Designing a minibinder against ribosomal protein bS6

The target is small ribosomal subunit protein bS6 from Cyanobacteriota.

Target sequence: MTHDPYYETMYILRPDIPEEEVESHLTKYRDMLVEAGAEVLDNQMRGKRRLAYPIAKHKEGIYVQLSHNGDGQHVAVLEKAMRLSEDVIRYLTVKQEGPLPAPRVMPGSEAAQQQQAEAAASAD

Starting binder: RKIKEGKVGNKPYYYYIYYDKDDDQYVVDFTYNGNVFRASGPEDTEEEFEKLFKDLVKIFLEEKQ

Structure prediction before any mutation:
Amino acid sequence: MTHDPYYETMYILRPDIPEEEVESHLTKYRDMLVEAGAEVLDNQMRGKRRLAYPIAKHKEGIYVQLSHNGDGQHVAVLEKAMRLSEDVIRYLTVKQEGPLPAPRVMPGSEAAQQQQAEAAASAD
Amino acid sequence: RKIKEGKVGNKPYYYYIYYDKDDDQYVVDFTYNGNVFRASGPEDTEEEFEKLFKDLVKIFLEEKQ
Repeated sequence: MTHDPYYETMYILRPDIPEEEVESHLTKYRDMLVEAGAEVLDNQMRGKRRLAYPIAKHKEGIYVQLSHNGDGQHVAVLEKAMRLSEDVIRYLTVKQEGPLPAPRVMPGSEAAQQQQAEAAASAD
Repeated sequence: RKIKEGKVGNKPYYYYIYYDKDDDQYVVDFTYNGNVFRASGPEDTEEEFEKLFKDLVKIFLEEKQ
């Protein structure tokens, strides 16, 4: 079976919706991904959490995490639906690109810390 | 082009935000604990996208100890 890229979508629902509507969103987006050809690996309500800053005057939101594999087209379908929803106040999809190359020195050493700092500076 | 640093607990992550003209959206490349990730989102400004990213990445990375 062909290996598909791995994604995680975190979305935030407004805090005042009923629990039934939260469950409806979890089901809707999972089904939508499956219909688009993706595999849903995890679909987890993480609960109500305080926002780092107010969004649409809300100080908290309900965070939901979706883990999924797909070819990338499924992400466009998902995010369009979330953008159109009045209940989703924010979303972010993270693609895992792969591991970093191993550093030339042992992690946690002084040389590794210096190498990391030099790499960051050279990207500037 | 500037790489920035954030922290989850005592562990750093490094990130770089840019605008992707082909997809008409902001993108962040970031690294944490030996892995590379890419994220994108719908915000209209780099400042708003950075705030969204830093809020959500904390939760994402808390699970990756």

All structures and binding outcomes here are computed predictions, and none comes from an experiment.

The first variant changes the binder's A to L at position 39 and I to Y at position 59, and predicted binding is greatly reduced. In the starting design, A39 on the fourth strand lies against target L92 and V94, while I59 on the helix nestles among target M10, R46, R49 and Y63. The variant cannot be placed reliably, perhaps because one or both larger side chains overfill these sites.

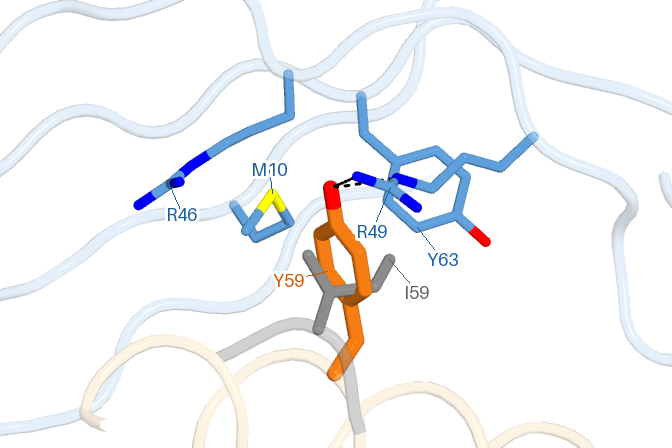
I to Y at position 59, with the old side chain gray, the new one orange, and target M10, R46, R49 and Y63 blue. The close-ups each come from a single predicted structure, whose polar contacts are dashed; the text goes by what most predictions agree on, which may be fewer bonds.

With R to I at position 38 and P to Y at position 42, predicted binding is essentially unchanged. Strand residue 38 keeps its backbone hydrogen bond to target K95 and its contact with E97, so its positive charge seems dispensable. The loop tyrosine adds contact with target R83, but binder I59 loses target R46. The starting design stays.

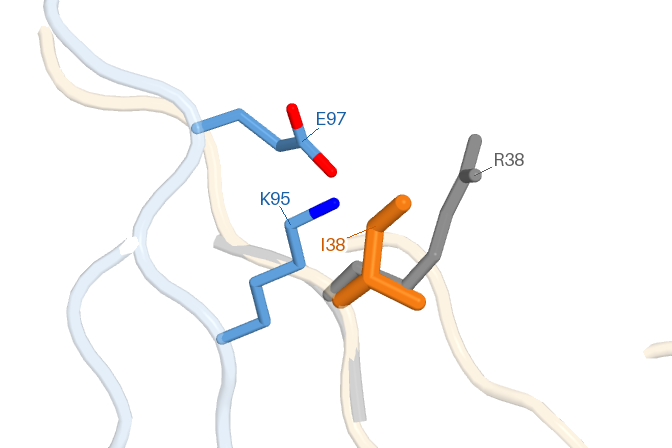
R to I at position 38, beside target K95 and E97.

Changing F to V at position 37 and E to R at position 63 sharply reduces predicted binding, leaving no trustworthy model of the complex. Valine probably covers less of target V94 and Q96 than the ring did. On the helix, arginine would turn a salt bridge with target R46 into a meeting of like charges. Either could be responsible.

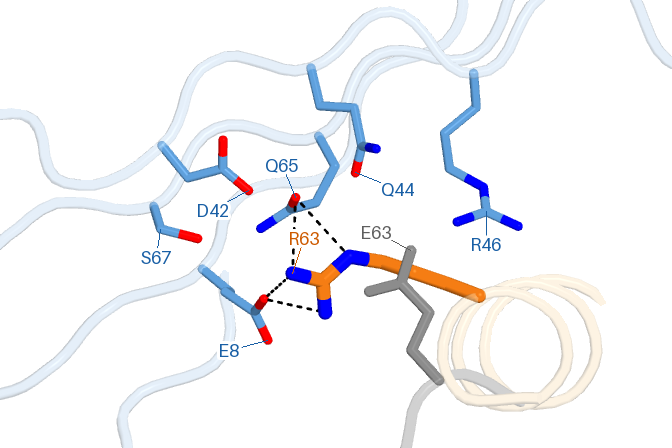
E to R at position 63, near target Q44, R46 and Q65.

F to I at position 60 with E to Q at position 63 greatly improves predicted binding, giving the best design so far. I60 touches target E8 and V94 just as phenylalanine did, with less bulk. Q63 trades the salt bridge to target R46 for a hydrogen bond to Q65. This end of the helix may now sit more comfortably, though the two contributions cannot be separated.

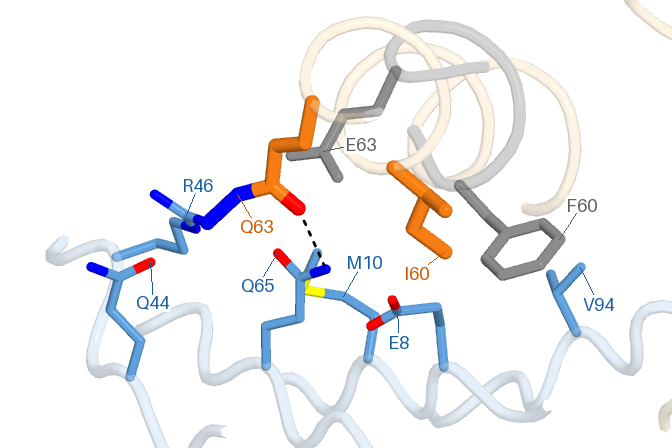
F to I at position 60 and E to Q at position 63, with target E8, R46, Q65 and V94.

On that background come Y to W at position 26, R to E at position 38 and I to L at position 60, and predicted binding is reduced. Position 26 has no lasting contact either way, and L60 actually adds target M10 and Q65. The likeliest liability is E38, which puts a negative charge beside target E97.

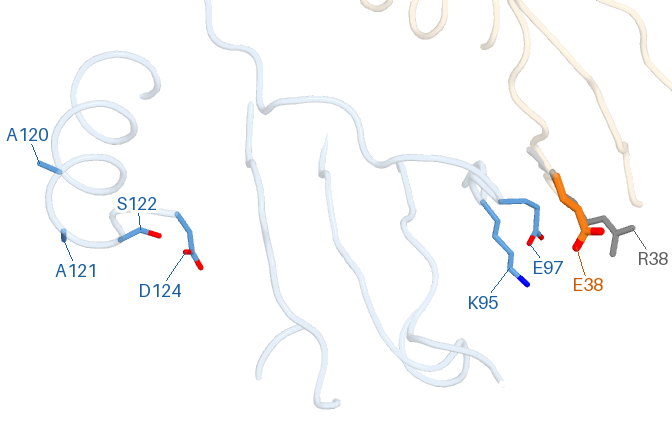
R to E at position 38, with target K95, E97 and D124.

Pairing F to Y at position 37 with V to S at position 57 also reduces predicted binding. Tyrosine holds on to target V94 and Q96 but loses K95. Position 57 makes no persistent target contact, so any cost there is probably indirect, perhaps through a less stable helix.

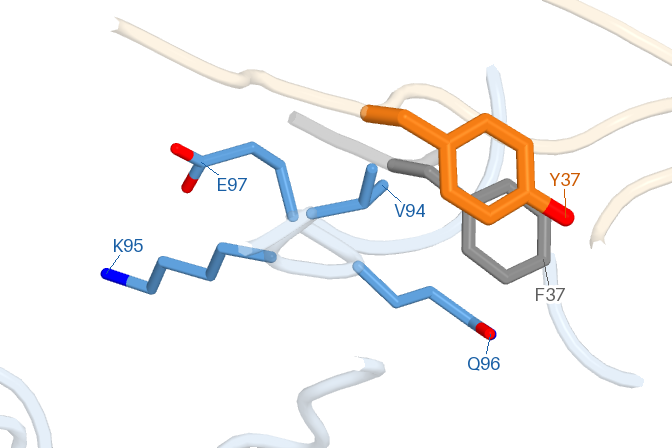
F to Y at position 37, against target V94, K95 and Q96.

Y to E at position 18 and D to L at position 55 together reduce predicted binding. Position 18, on the second strand, stays off the target. On the helix, leucine keeps target A52 and gains Y53, but cannot make aspartate's hydrogen bond to target Y63. That loss may outweigh the contacts gained elsewhere.

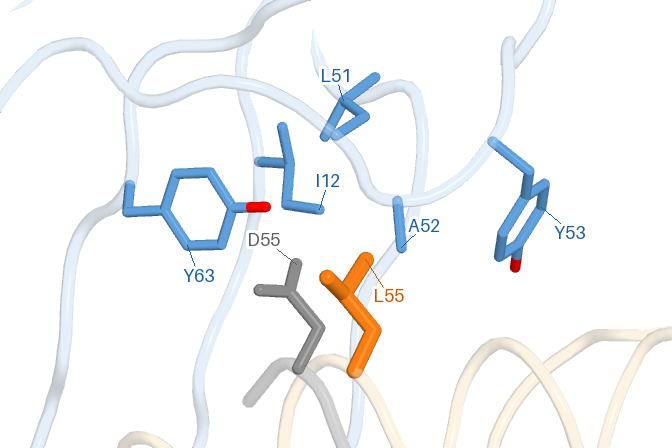
D to L at position 55, near target A52, Y53 and Y63.

When N to E at position 35 accompanies R to E at position 38, predicted binding is reduced. Position 35 still hydrogen bonds to target Q96, but the binder shifts and E38 again approaches target E97. Since isoleucine was tolerated here, repulsion is a better explanation than the loss of arginine.

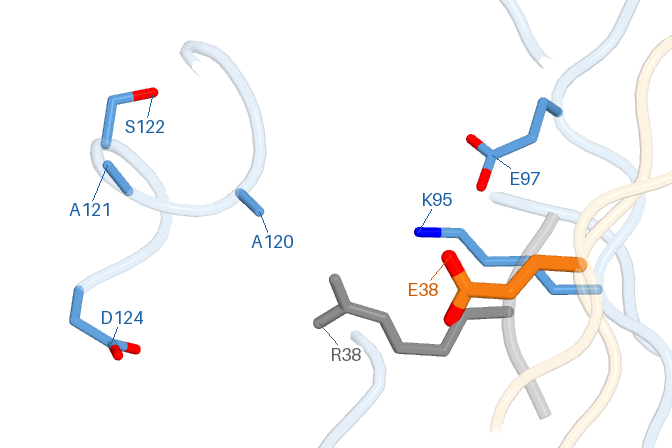
R to E at position 38, alongside target K95 and E97.

The next variant, S to V at position 40 with Q to F at position 63, shows reduced predicted binding. Either side chain at strand position 40 only grazes target L92 and T93. F63 leans on target R46 but gives up the hydrogen bond to Q65, suggesting that this polar patch prefers an amide to a ring.

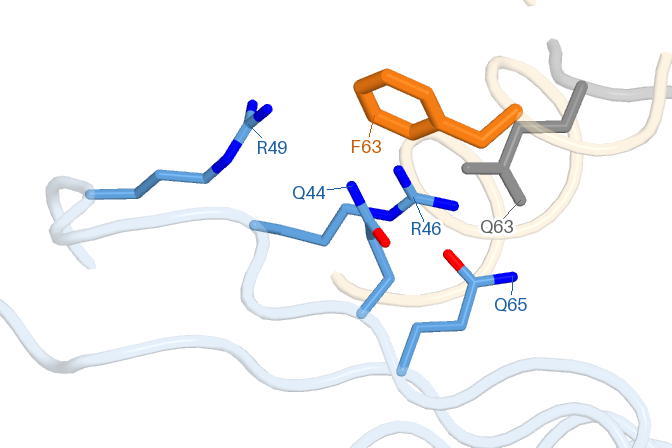
Q to F at position 63, among target Q44, R46, R49 and Q65.

Combining T to I at position 31, E to L at position 43 and D to H at position 55 improves predicted binding, and all three are carried forward. I31, on the third strand, stays against target L100. In the loop, L43 meets target R83, while binder D44 takes over the salt bridge to target R90. H55 preserves the hydrogen bond to target Y63, unlike the earlier leucine, and also reaches target L51. The contacts do not single out one mutation.

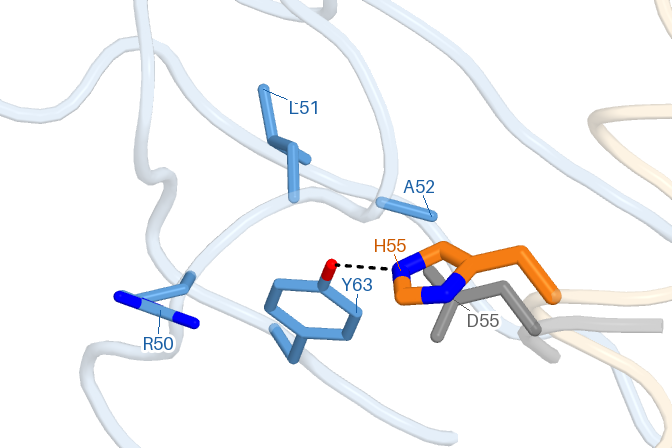
D to H at position 55, with target R50, L51, A52 and Y63.

With I to N at position 3, G to V at position 41 and L to M at position 52, predicted binding is greatly reduced. Position 3 had little contact to lose. V41 now presses on target R90 and L92, and M52 on the helix adds target Y53. However, the binder moves, and its G34 loses a backbone hydrogen bond to target L100. The added bulk may lever the paired strands apart.

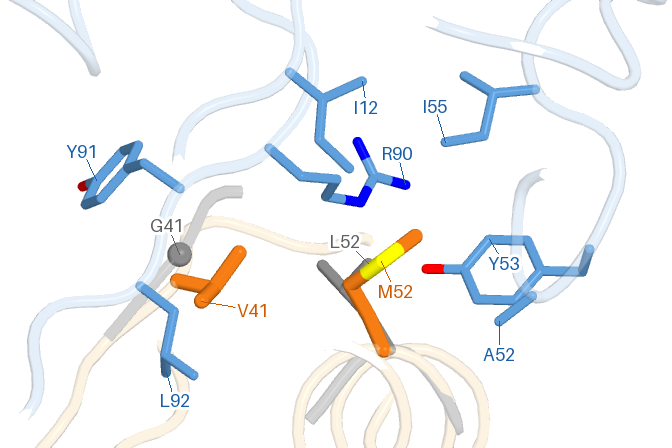
L to M at position 52 and G to V at position 41, near target Y53, R90 and L92, with the old binder overlaid on the new pose.

F to W at position 37 plus L to V at position 52 reduces predicted binding. Both keep their target partners, V94 through Q96 and R90 respectively, so direct contacts explain little. Elsewhere some packing is gained, but binder S40 loses a hydrogen bond to target E79, and binder D44 its salt bridge.

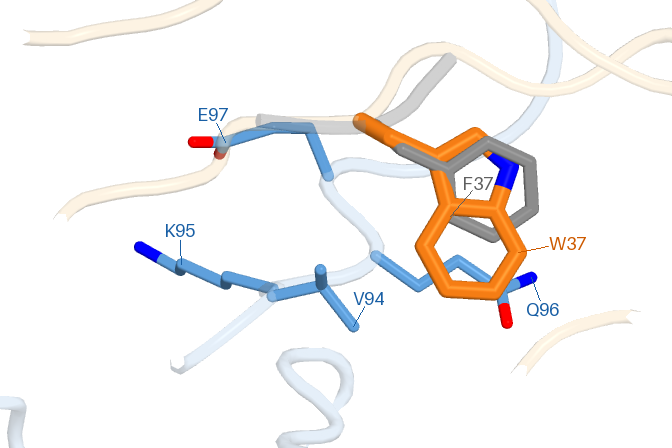
F to W at position 37, over target V94, K95 and Q96.

After G to A at position 41 and K to R at position 64, predicted binding is improved, making this the best design so far. Alanine only brushes target Y91 and L92, apparently fitting where valine may have crowded. R64, at the helix end, exchanges a salt bridge with target E8 for a hydrogen bond to Q96. Binder R38, A39 and L43 gain packing while N35 and S40 lose hydrogen bonds, so the benefit may be spread across the interface.

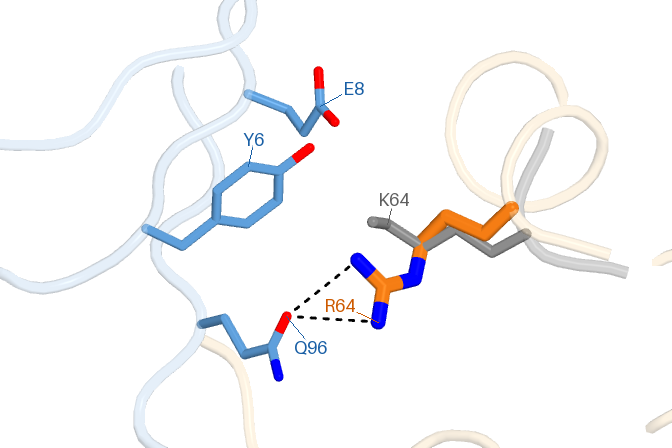
K to R at position 64, near target Y6, E8 and Q96.

Reverting I to T at position 31 and H to D at position 55 leaves predicted binding about the same, and the reversions are not kept. Threonine has less contact with target L100. Aspartate drops a hydrogen bond to the backbone of target R50 but retains the one to Y63. This hints that L43 mattered in the earlier gain, though it was never tested alone.

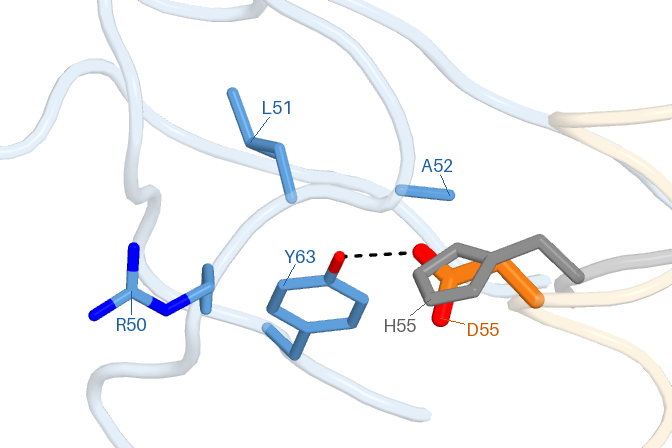
H to D at position 55, beside target R50, A52 and Y63.

Introducing I to F at position 31 and K to Y at position 51 reduces predicted binding. F31 keeps target L100 and adds A120, while helix residue 51 rests on target Y53 as before. These contacts do not account for the decline.

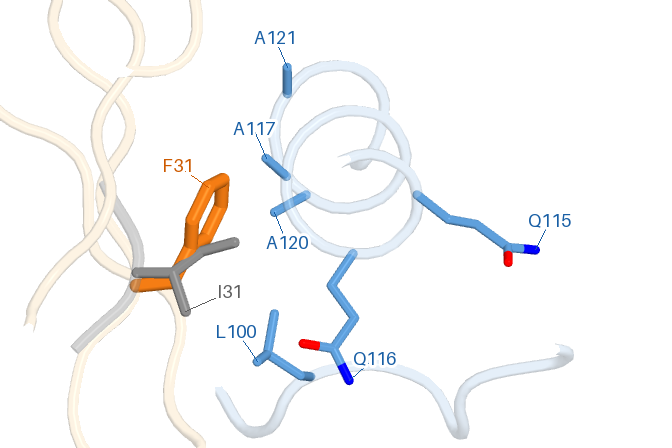
I to F at position 31, with target L100 and A120.

For S to M at position 40 with I to Y at position 60, predicted binding is reduced. Methionine only skims the target. Tyrosine keeps target E8 but touches V94 instead of M10, and further along the helix binder E48 and H55 lose hydrogen bonds to target Y53 and R50. A ring at position 60 may displace the helix, consistent with the earlier gain when phenylalanine was replaced.

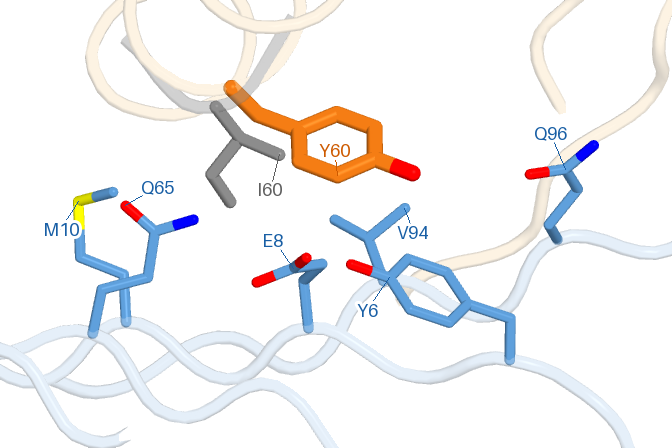
I to Y at position 60, near target E8, M10 and V94.

The best design overall carries I31, A41, L43, H55, I60, Q63 and R64. Its predicted binding is greatly improved over the start, and its interface is modelled with confidence.

Final binder: RKIKEGKVGNKPYYYYIYYDKDDDQYVVDFIYNGNVFRASAPLDTEEEFEKLFKHLVKIILEQRQ

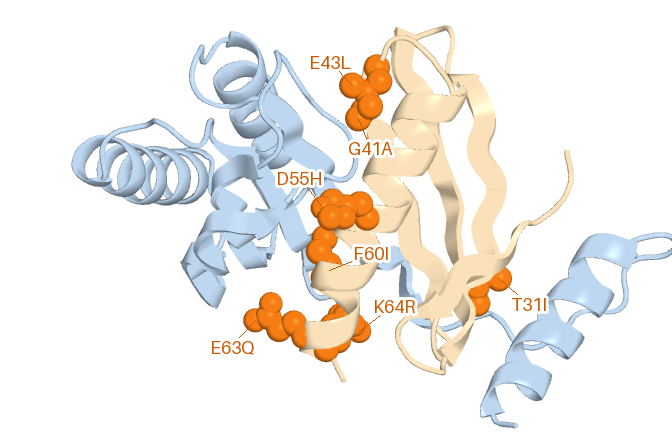
The final complex, with the target pale blue, the binder pale orange and side chains that differ from the start as orange spheres.

The predictions favor a binder that pairs a strand with the target's backbone and lays a helix across its sheet. Binder G34, V36 and R38 supply the backbone hydrogen bonds along target K95 to L100. Binder F30, F37 and a small A39 cover the area around target V94, while the aliphatic L56, I59 and I60 gather on target M10. Around this core, the favored choices are a hydrogen bonding side chain at 55 for target Y63, a neutral amide at 63 for target Q44 and Q65, arginine at 64 for target Q96, and leucines at 43 and 52 against target R90.

Because mutations always came in groups, these preferences are inferences. They argue against a negative charge at binder position 38, replacing F37, bulky residues at 39 or 41, aromatic rings at 59, 60 or 63, and a positive charge facing target R46.